The target was ATP synthase subunit delta from Candidatus Kinetoplastibacterium.

Target sequence: MVDCSTVAKSYAEALFLVSKDDSSLDLNSWIDFLEEIVSLMSEDCFIQLMMNPGLEIVVKVNLLFEFLSLDINSKKYNFMLLLLEKNRFSLLPLILDSLKEIKNKKDGFSIAKVFTAFPIPDDLANRMLIIIENKFKLKLKMQILIDKSLIGGVVIIVGDKVLDMSMKNRLKKMQEALLTI

Starting minibinder: SMEEILKSIREAVEENPPGERRILILKYFVEMLELKLKRKGELSEKQRKALKENKKILKEARKARAKAENN

Predicted structure:
């Protein structure tokens, strides 16, 4: 089987090169464009349209661009035609993730994934970000993910490093300590 | 460009009596604009008019097809 992650990275690198001569504004424009399309993939009518074998690719992309209120005969339009031609539309979430990773590396940022049972207020999130940045000596962007299986607290992942401050883990460590004497 | 896209879809709908493919395209056009209205809360004036007209055309096309099948 072809590694979908490797293919998605190739597309993301190509998009970065297409945007290279412009500022991070052009790269942000691509990210915004892809984010909107990926958000549509949760809609049944959109997926049924994009996966319908009875429609020409041009019709599908034209209807998408009508939704987006974007001009045809653009780099973005041609990119969507290419993806559908190669039957790789389903890779868009991975392509978007890879493109964000490339942008963050260009800007000198790493991703801090924060798992929590409940939403974190922006003020608390910013204070946490500063602490984590100082601890790991990295520039970070937080990606907050809700995990209701956590009883309380947070789990923070930065690259291969994990800070597990969850109540679930604290209870597990208490249980393990009681068993080992 | 956006007007060219709308014109192209309108011309495909209006040049010939509706067939199965044209009904399918009309269905998706209506569904995508209704989705946009739901998610964004608004449509451009041209999109709003196109939605209204194409819903009417779609309803009429389905009636005509049902009559043909009963005859």
């Amino acid at each position: 089987m072809v590694d979908c992650s490797t293919v998605a990275k190739s597309y993301a690198e190509a998009l970065f090169l297409v945007s290279k001569d412009d500022s991070s504004l052009d790269l942000n424009s691509w990210i915004d464009f892809l984010e909107e399309i990926v958000s549509l993939m949760s809609e049944d009518c959109f997926i049924q349209l994009m996966m319908n074998p009875g429609l020409e690719i041009v019709v599908k992309v034209n209807l998408l661009f009508e939704f987006l209120s974007l001009d045809i005969n653009s780099k973005k339009y041609n990119f969507m035609l290419l993806l559908l031609e190669k039957n790789r539309f389903s890779l868009l979430p991975l392509i978007l993730d890879s493109l964000k990773e490339i942008k963050n590396k260009k800007d000198g940022f790493s991703i801090a994934k924060v798992f929590t049972a409940f939403p974190i207020p922006d003020d608390l999130a910013n204070r946490m970000l500063i602490i984590i940045e100082n601890k790991f000596k990295l520039k970070l962007k937080m990606q907050i993910l809700i995990d209701k299986s956590l009883i309380g607290g947070v789990v923070i992942i930065v690259g291969d490093k994990v800070l597990d401050m969850s109540m679930k883990n604290r209870l597990k460590k208490m249980q393990e300590a009681l068993l080992t004497i | 460009s956006m007007e060219e896209i709308l014109k192209s879809i309108r011309e495909a709908v209006e040049e010939n009596p509706p067939g199965e493919r044209r009904i399918l395209i009309l269905k998706y056009f209506v569904e995508m604009l209704e989705l946009k209205l739901k998610r964004k809360g608004e449509l451009s004036e041209k999109q709003r008019k196109a939605l209204k007209e194409n819903k009417k055309i779609l309803k009429e096309a389905r009636k005509a097809r049902a009559k043909a099948e009963n005859n």

All structures and binding effects here were computed, and only experiments could confirm them.

## Round 1: binder positions 32 and 39

Changing methionine 32 to glutamate and arginine 39 to isoleucine scored far below the starting design. In helix 2, Met32 had rested against the target's Phe46, Leu49 and Phe67, while Arg39 hydrogen-bonded to target Ser39, touched Leu40 and formed a salt bridge with Glu43. The variant could not be placed reliably. Burying a charge or losing those polar bonds could each explain that.

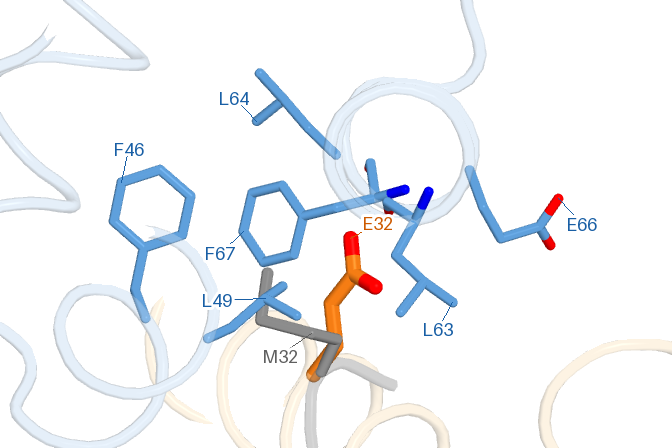
Methionine 32 to glutamate, overlaid on the earlier pose near target Phe46, Leu49 and Phe67, with the old side chain gray, the new one orange and target residues blue. Throughout, dashed lines are the polar contacts of just the one model drawn; the text follows the consensus of the predictions, so the two can differ.

## Round 2: binder position 13

Valine 13 to lysine improved predicted binding, and this design became the current lead. Neither side chain at this helix 1 position made steady contact with the target, so the effect was presumably indirect. Elsewhere, binder Met2 gained contact and a backbone hydrogen bond with target Glu66, and binder Ile5 reached target Leu63.

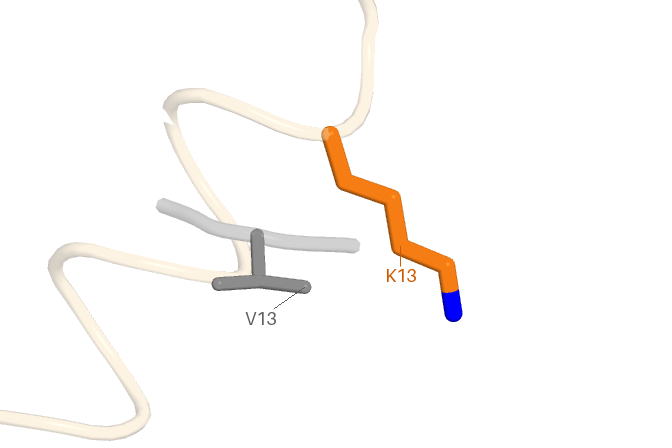
Valine 13 to lysine, with the old binder overlaid on the new pose and no target residue close enough to draw.

## Round 3: binder positions 31 and 32

Glutamate 31 to valine with methionine 32 to alanine was predicted to be strongly deleterious. Glu31 had only grazed target Cys45, whereas alanine would be too short to cover the target's Phe46, Leu49 and Phe67 as Met32 did. That made position 32 the likelier reason no dependable pose emerged, though it was not tested alone.

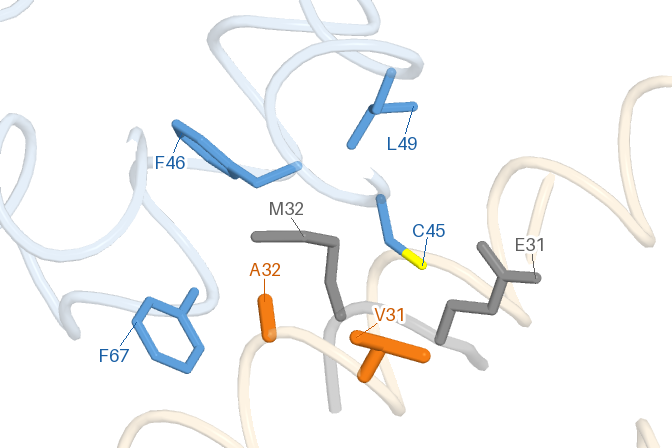
Methionine 32 to alanine and glutamate 31 to valine, beside target Cys45, Phe46, Leu49 and Phe67.

## Round 4: binder positions 28 and 31

Tyrosine 28 to serine plus glutamate 31 to aspartate left predicted binding essentially unchanged, and the current lead stayed. Tyr28 had lain against target Gln48, Leu49 and Leu55, hydrogen-bonding to Asn52 and the Gln48 backbone. Serine kept only Leu49, and Asp31 lost the faint touch on target Cys45. New contacts, from binder Leu24 to target Gly54 and binder Met32 to target Leu63, may have compensated.

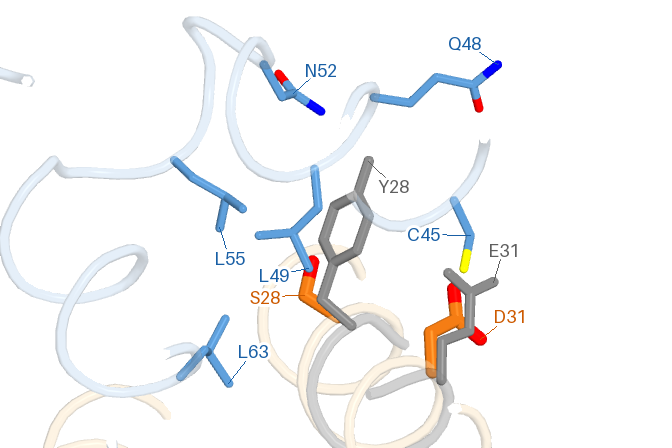
Tyrosine 28 to serine and glutamate 31 to aspartate, near target Cys45, Gln48, Leu49, Asn52 and Leu55.

## Round 5: binder positions 1 and 36

Together, serine 1 to arginine and lysine 36 to leucine scored far below the current lead. The terminal Ser1 had only brushed the target. Lys36, in helix 2, had lain along target Phe67 and hydrogen-bonded to its backbone and to Ser69. Leucine's side chain cannot form such bonds, which may explain why the variant's placement was uncertain.

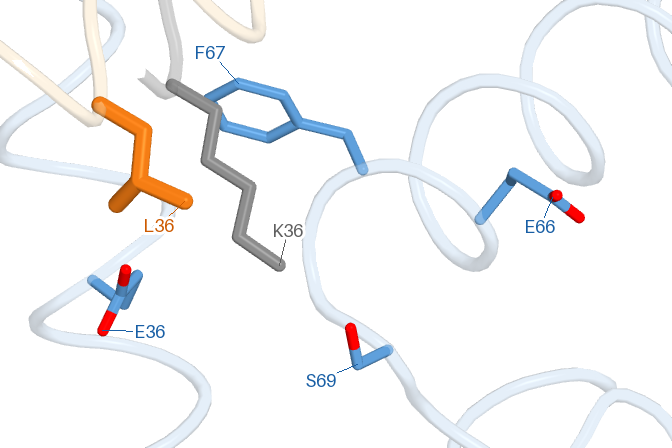
Lysine 36 to leucine, near target Glu66, Phe67 and Ser69.

## Round 6: binder position 66

Alanine 66 to lysine was predicted to be neutral and was not kept. This helix 3 position had no lasting contact with the target before or after the edit.

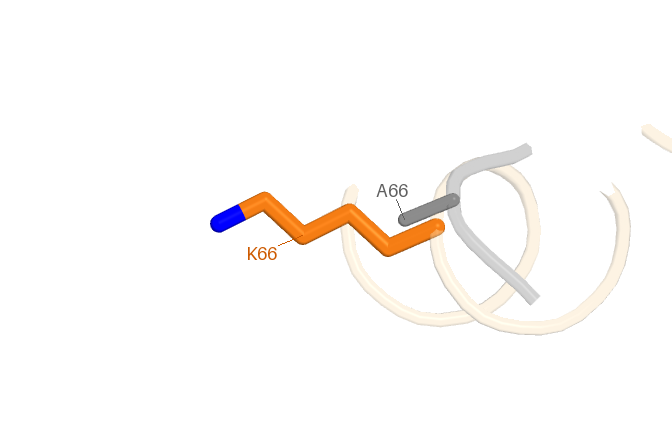
Alanine 66 to lysine, with no target residue within drawing range.

## Round 7: binder positions 35 and 47

With leucine 35 to tyrosine and glutamine 47 to threonine, predicted binding was sharply reduced. Leu35 had nestled among target Glu43, Cys45 and Phe67, and Gln47 had reached from helix 3 to hydrogen-bond with target Glu66. No trustworthy pose remained. Tyrosine may have fitted the site poorly, threonine may have been too short, or both.

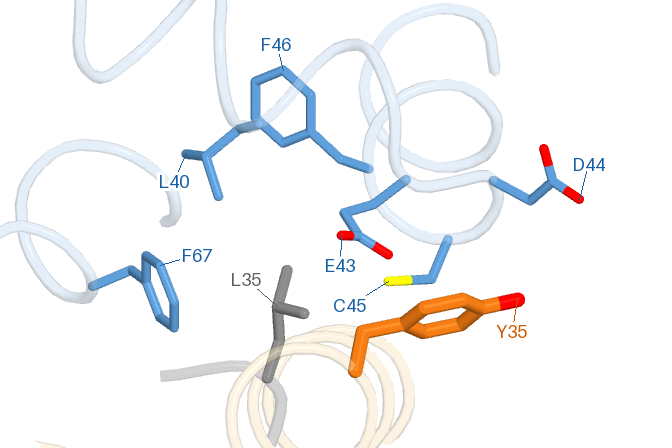
Leucine 35 to tyrosine, among target Leu40, Glu43, Cys45, Phe46 and Phe67.

## Round 8: binder positions 35 and 36

Leucine 35 to methionine and lysine 36 to glutamine jointly scored far below the current lead. Both original residues had contacted target Phe67, and the variant had no reliable placement. Methionine stays hydrophobic but gives up leucine's branched shape, while glutamine can donate hydrogen bonds but is shorter than lysine and uncharged. Either difference could have mattered.

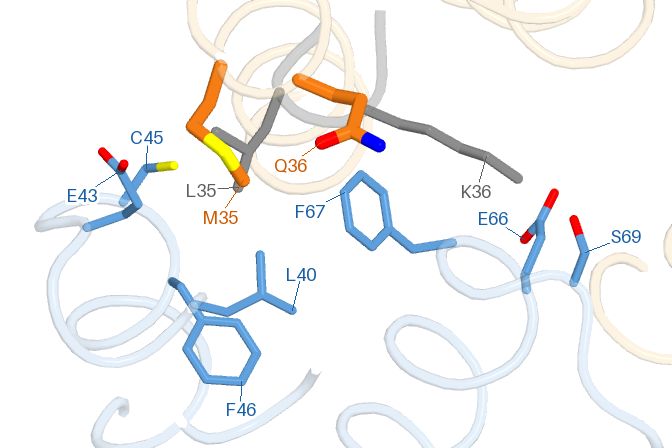
Leucine 35 to methionine and lysine 36 to glutamine, near target Glu43, Cys45, Phe67 and Ser69.

## Round 9: binder position 39

On its own, arginine 39 to asparagine was predicted to be strongly deleterious. The complex could no longer be modelled with confidence. Asparagine, like isoleucine earlier, lacks the length and positive charge with which arginine had engaged target Ser39, Leu40 and Glu43, suggesting that polarity alone was not enough.

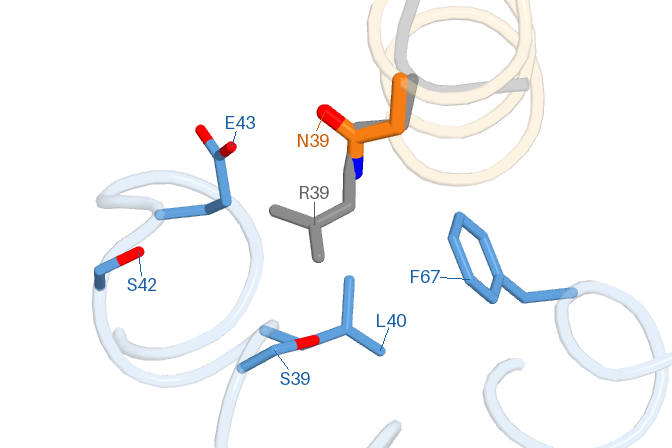
Arginine 39 to asparagine, overlaid on the earlier pose near target Ser39, Leu40 and Glu43.

## Round 10: binder positions 4 and 36

Predicted binding was greatly reduced by glutamate 4 to glutamine with lysine 36 to glutamate. Glu4, in helix 1, had only skimmed target Asn62 and Ile72. Glu36 could not replace lysine's hydrogen bond to the target's Phe67 backbone, and might be repelled by the target's Glu36 and Glu66. The pose was again unresolved, as with the other Lys36 replacements.

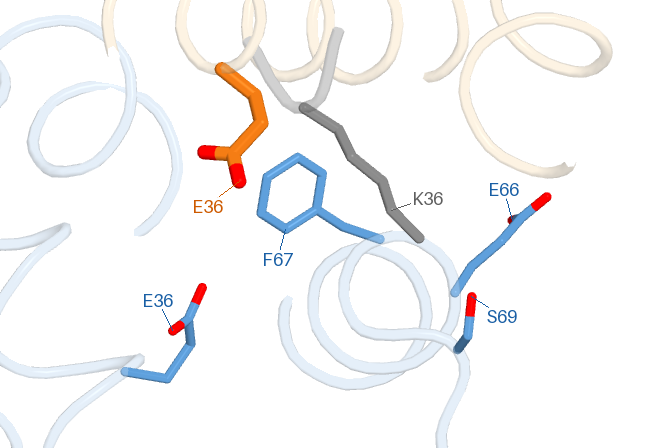
Lysine 36 to glutamate, near target Glu36, Glu66, Phe67 and Ser69.

## Round 11: binder position 21

Arginine 21 to lysine came out neutral in the predictions and was not carried forward. In helix 2, Arg21 had formed a salt bridge with target Glu56, whereas lysine made only glancing contact with Gly54 and Glu56. The bridge apparently added little, at least while the positive charge remained.

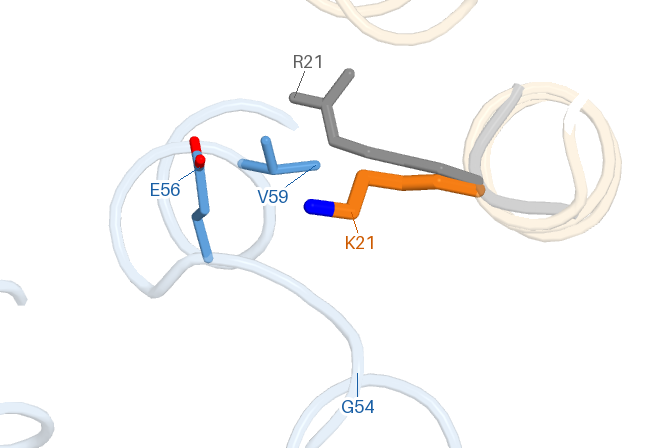
Arginine 21 to lysine, near target Gly54, Glu56 and Val59.

## Round 12: binder positions 2 and 66

Methionine 2 to isoleucine with alanine 66 to lysine scored about level with the current lead, which stayed in place. Ile2 preserved methionine's contact and backbone hydrogen bond with target Glu66, as might be expected of a similar hydrophobic residue. Binder Lys66 again made no steady contact.

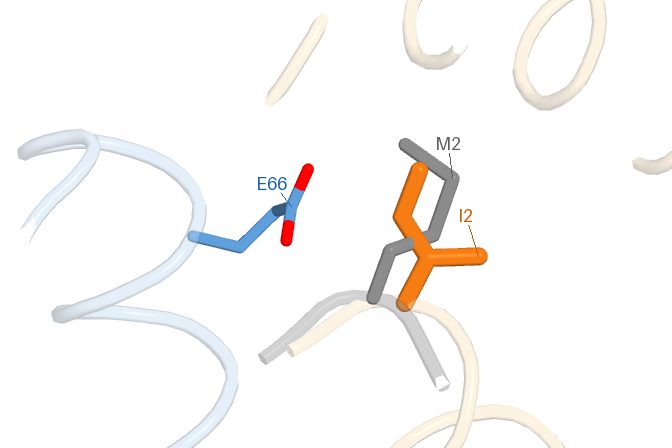
Methionine 2 to isoleucine, beside target Glu66.

## Round 13: binder positions 1 and 24

The pairing of serine 1 to phenylalanine and leucine 24 to arginine was predicted to be highly deleterious. Phe1 leaned on target Glu66, but binder Met2 lost its backbone hydrogen bond to that residue, and binder Ile5 lost contact with it. In helix 2, Arg24 gave up leucine's hydrophobic contact with target Leu55 and merely grazed Asn52. Either disturbance could have been responsible.

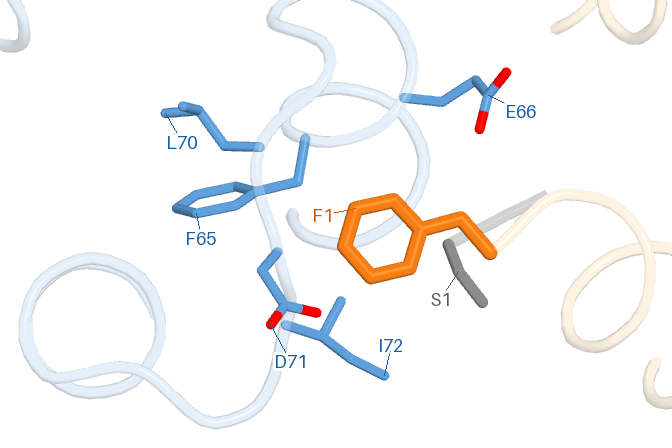
Serine 1 to phenylalanine, near target Phe65, Glu66 and Ile72.

## Round 14: binder positions 4 and 40

Glutamate 4 to tyrosine and lysine 40 to tyrosine improved predicted binding, and both were carried into the current lead. Where Glu4 had hardly reached the target, Tyr4 lay against Val58, Val59 and Asn62. In helix 2, Tyr40 traded lysine's salt bridge with target Glu36 for a hydrogen bond and added contact with Phe67. The rings probably helped by covering nonpolar surface, though their shares could not be separated. Binder Ser1 also gained contact with target Asn62 and a hydrogen bond to the Glu66 backbone, and binder Arg39 bonded to the target's Ser39 backbone.

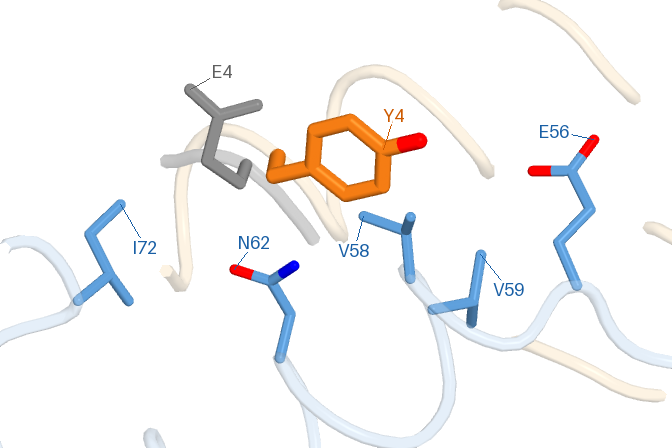
Glutamate 4 to tyrosine, near target Val58, Val59, Asn62 and Ile72.

## Round 15: binder positions 38 and 69

After lysine 38 to arginine and glutamate 69 to lysine, predicted binding was about unchanged, so neither was kept. Arg38, in helix 2, formed a salt bridge with target Glu43 where lysine had made no steady contact. However, binder Arg39 lost its bond to the target's Ser39 backbone, perhaps offsetting the gain. Position 69, in helix 3, stayed out of the interface.

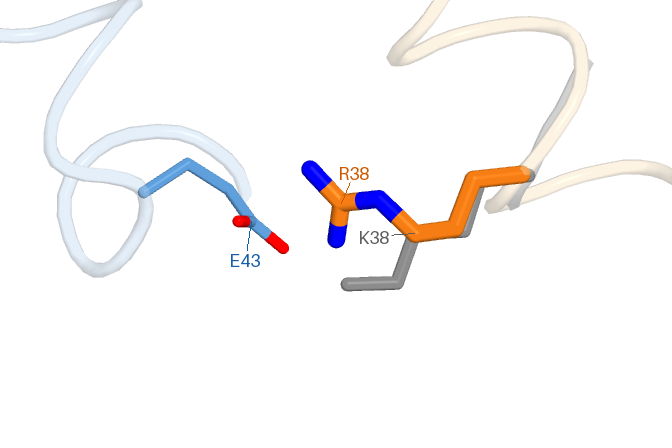
Lysine 38 to arginine, beside target Glu43.

## What the predictions favored

The best design came from round 14 and scored far above the start, carrying valine 13 to lysine, glutamate 4 to tyrosine and lysine 40 to tyrosine.

Final minibinder: SMEYILKSIREAKEENPPGERRILILKYFVEMLELKLKRYGELSEKQRKALKENKKILKEARKARAKAENN

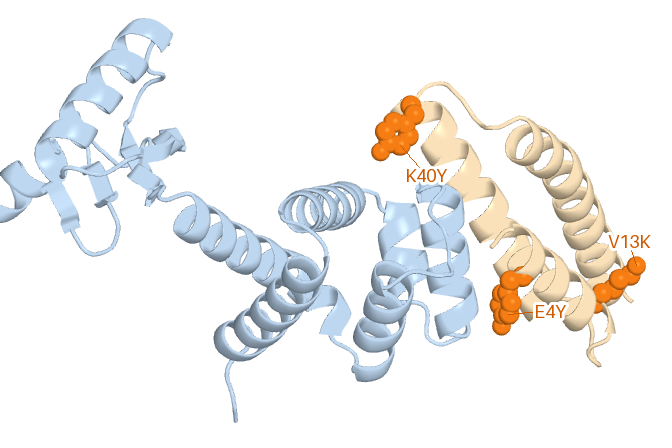
The final complex, with the target pale blue, the binder pale orange and the side chains that differ from the start as orange spheres.

Helix 2 carried most of the modelled interface. The predictions favored hydrophobic Met32 and Leu35 against the target patch around Phe46, Leu49 and Phe67, followed by long, positive Lys36 and Arg39 hydrogen-bonding at its edge. Only Arg39 was shown to matter by a single edit; the others were inferred from pairs. Tyrosines at binder positions 4 and 40 were favored together, reaching target Val58 and Val59 on one side and Glu36 and Phe67 on the other. Lys13 helped without steady target contact.

Binder positions 2, 21, 28, 31 and 66 tolerated some change, so a well-connected residue like Tyr28 was not necessarily essential. The predictions argued against shortening Arg39 and, less directly, against shrinking or charging Met32, replacing Leu35 or Lys36, and putting bulky residues at position 1. They also gave reason to keep binder Leu24 against target Leu55 and binder Gln47 bonded to target Glu66, although neither was edited alone.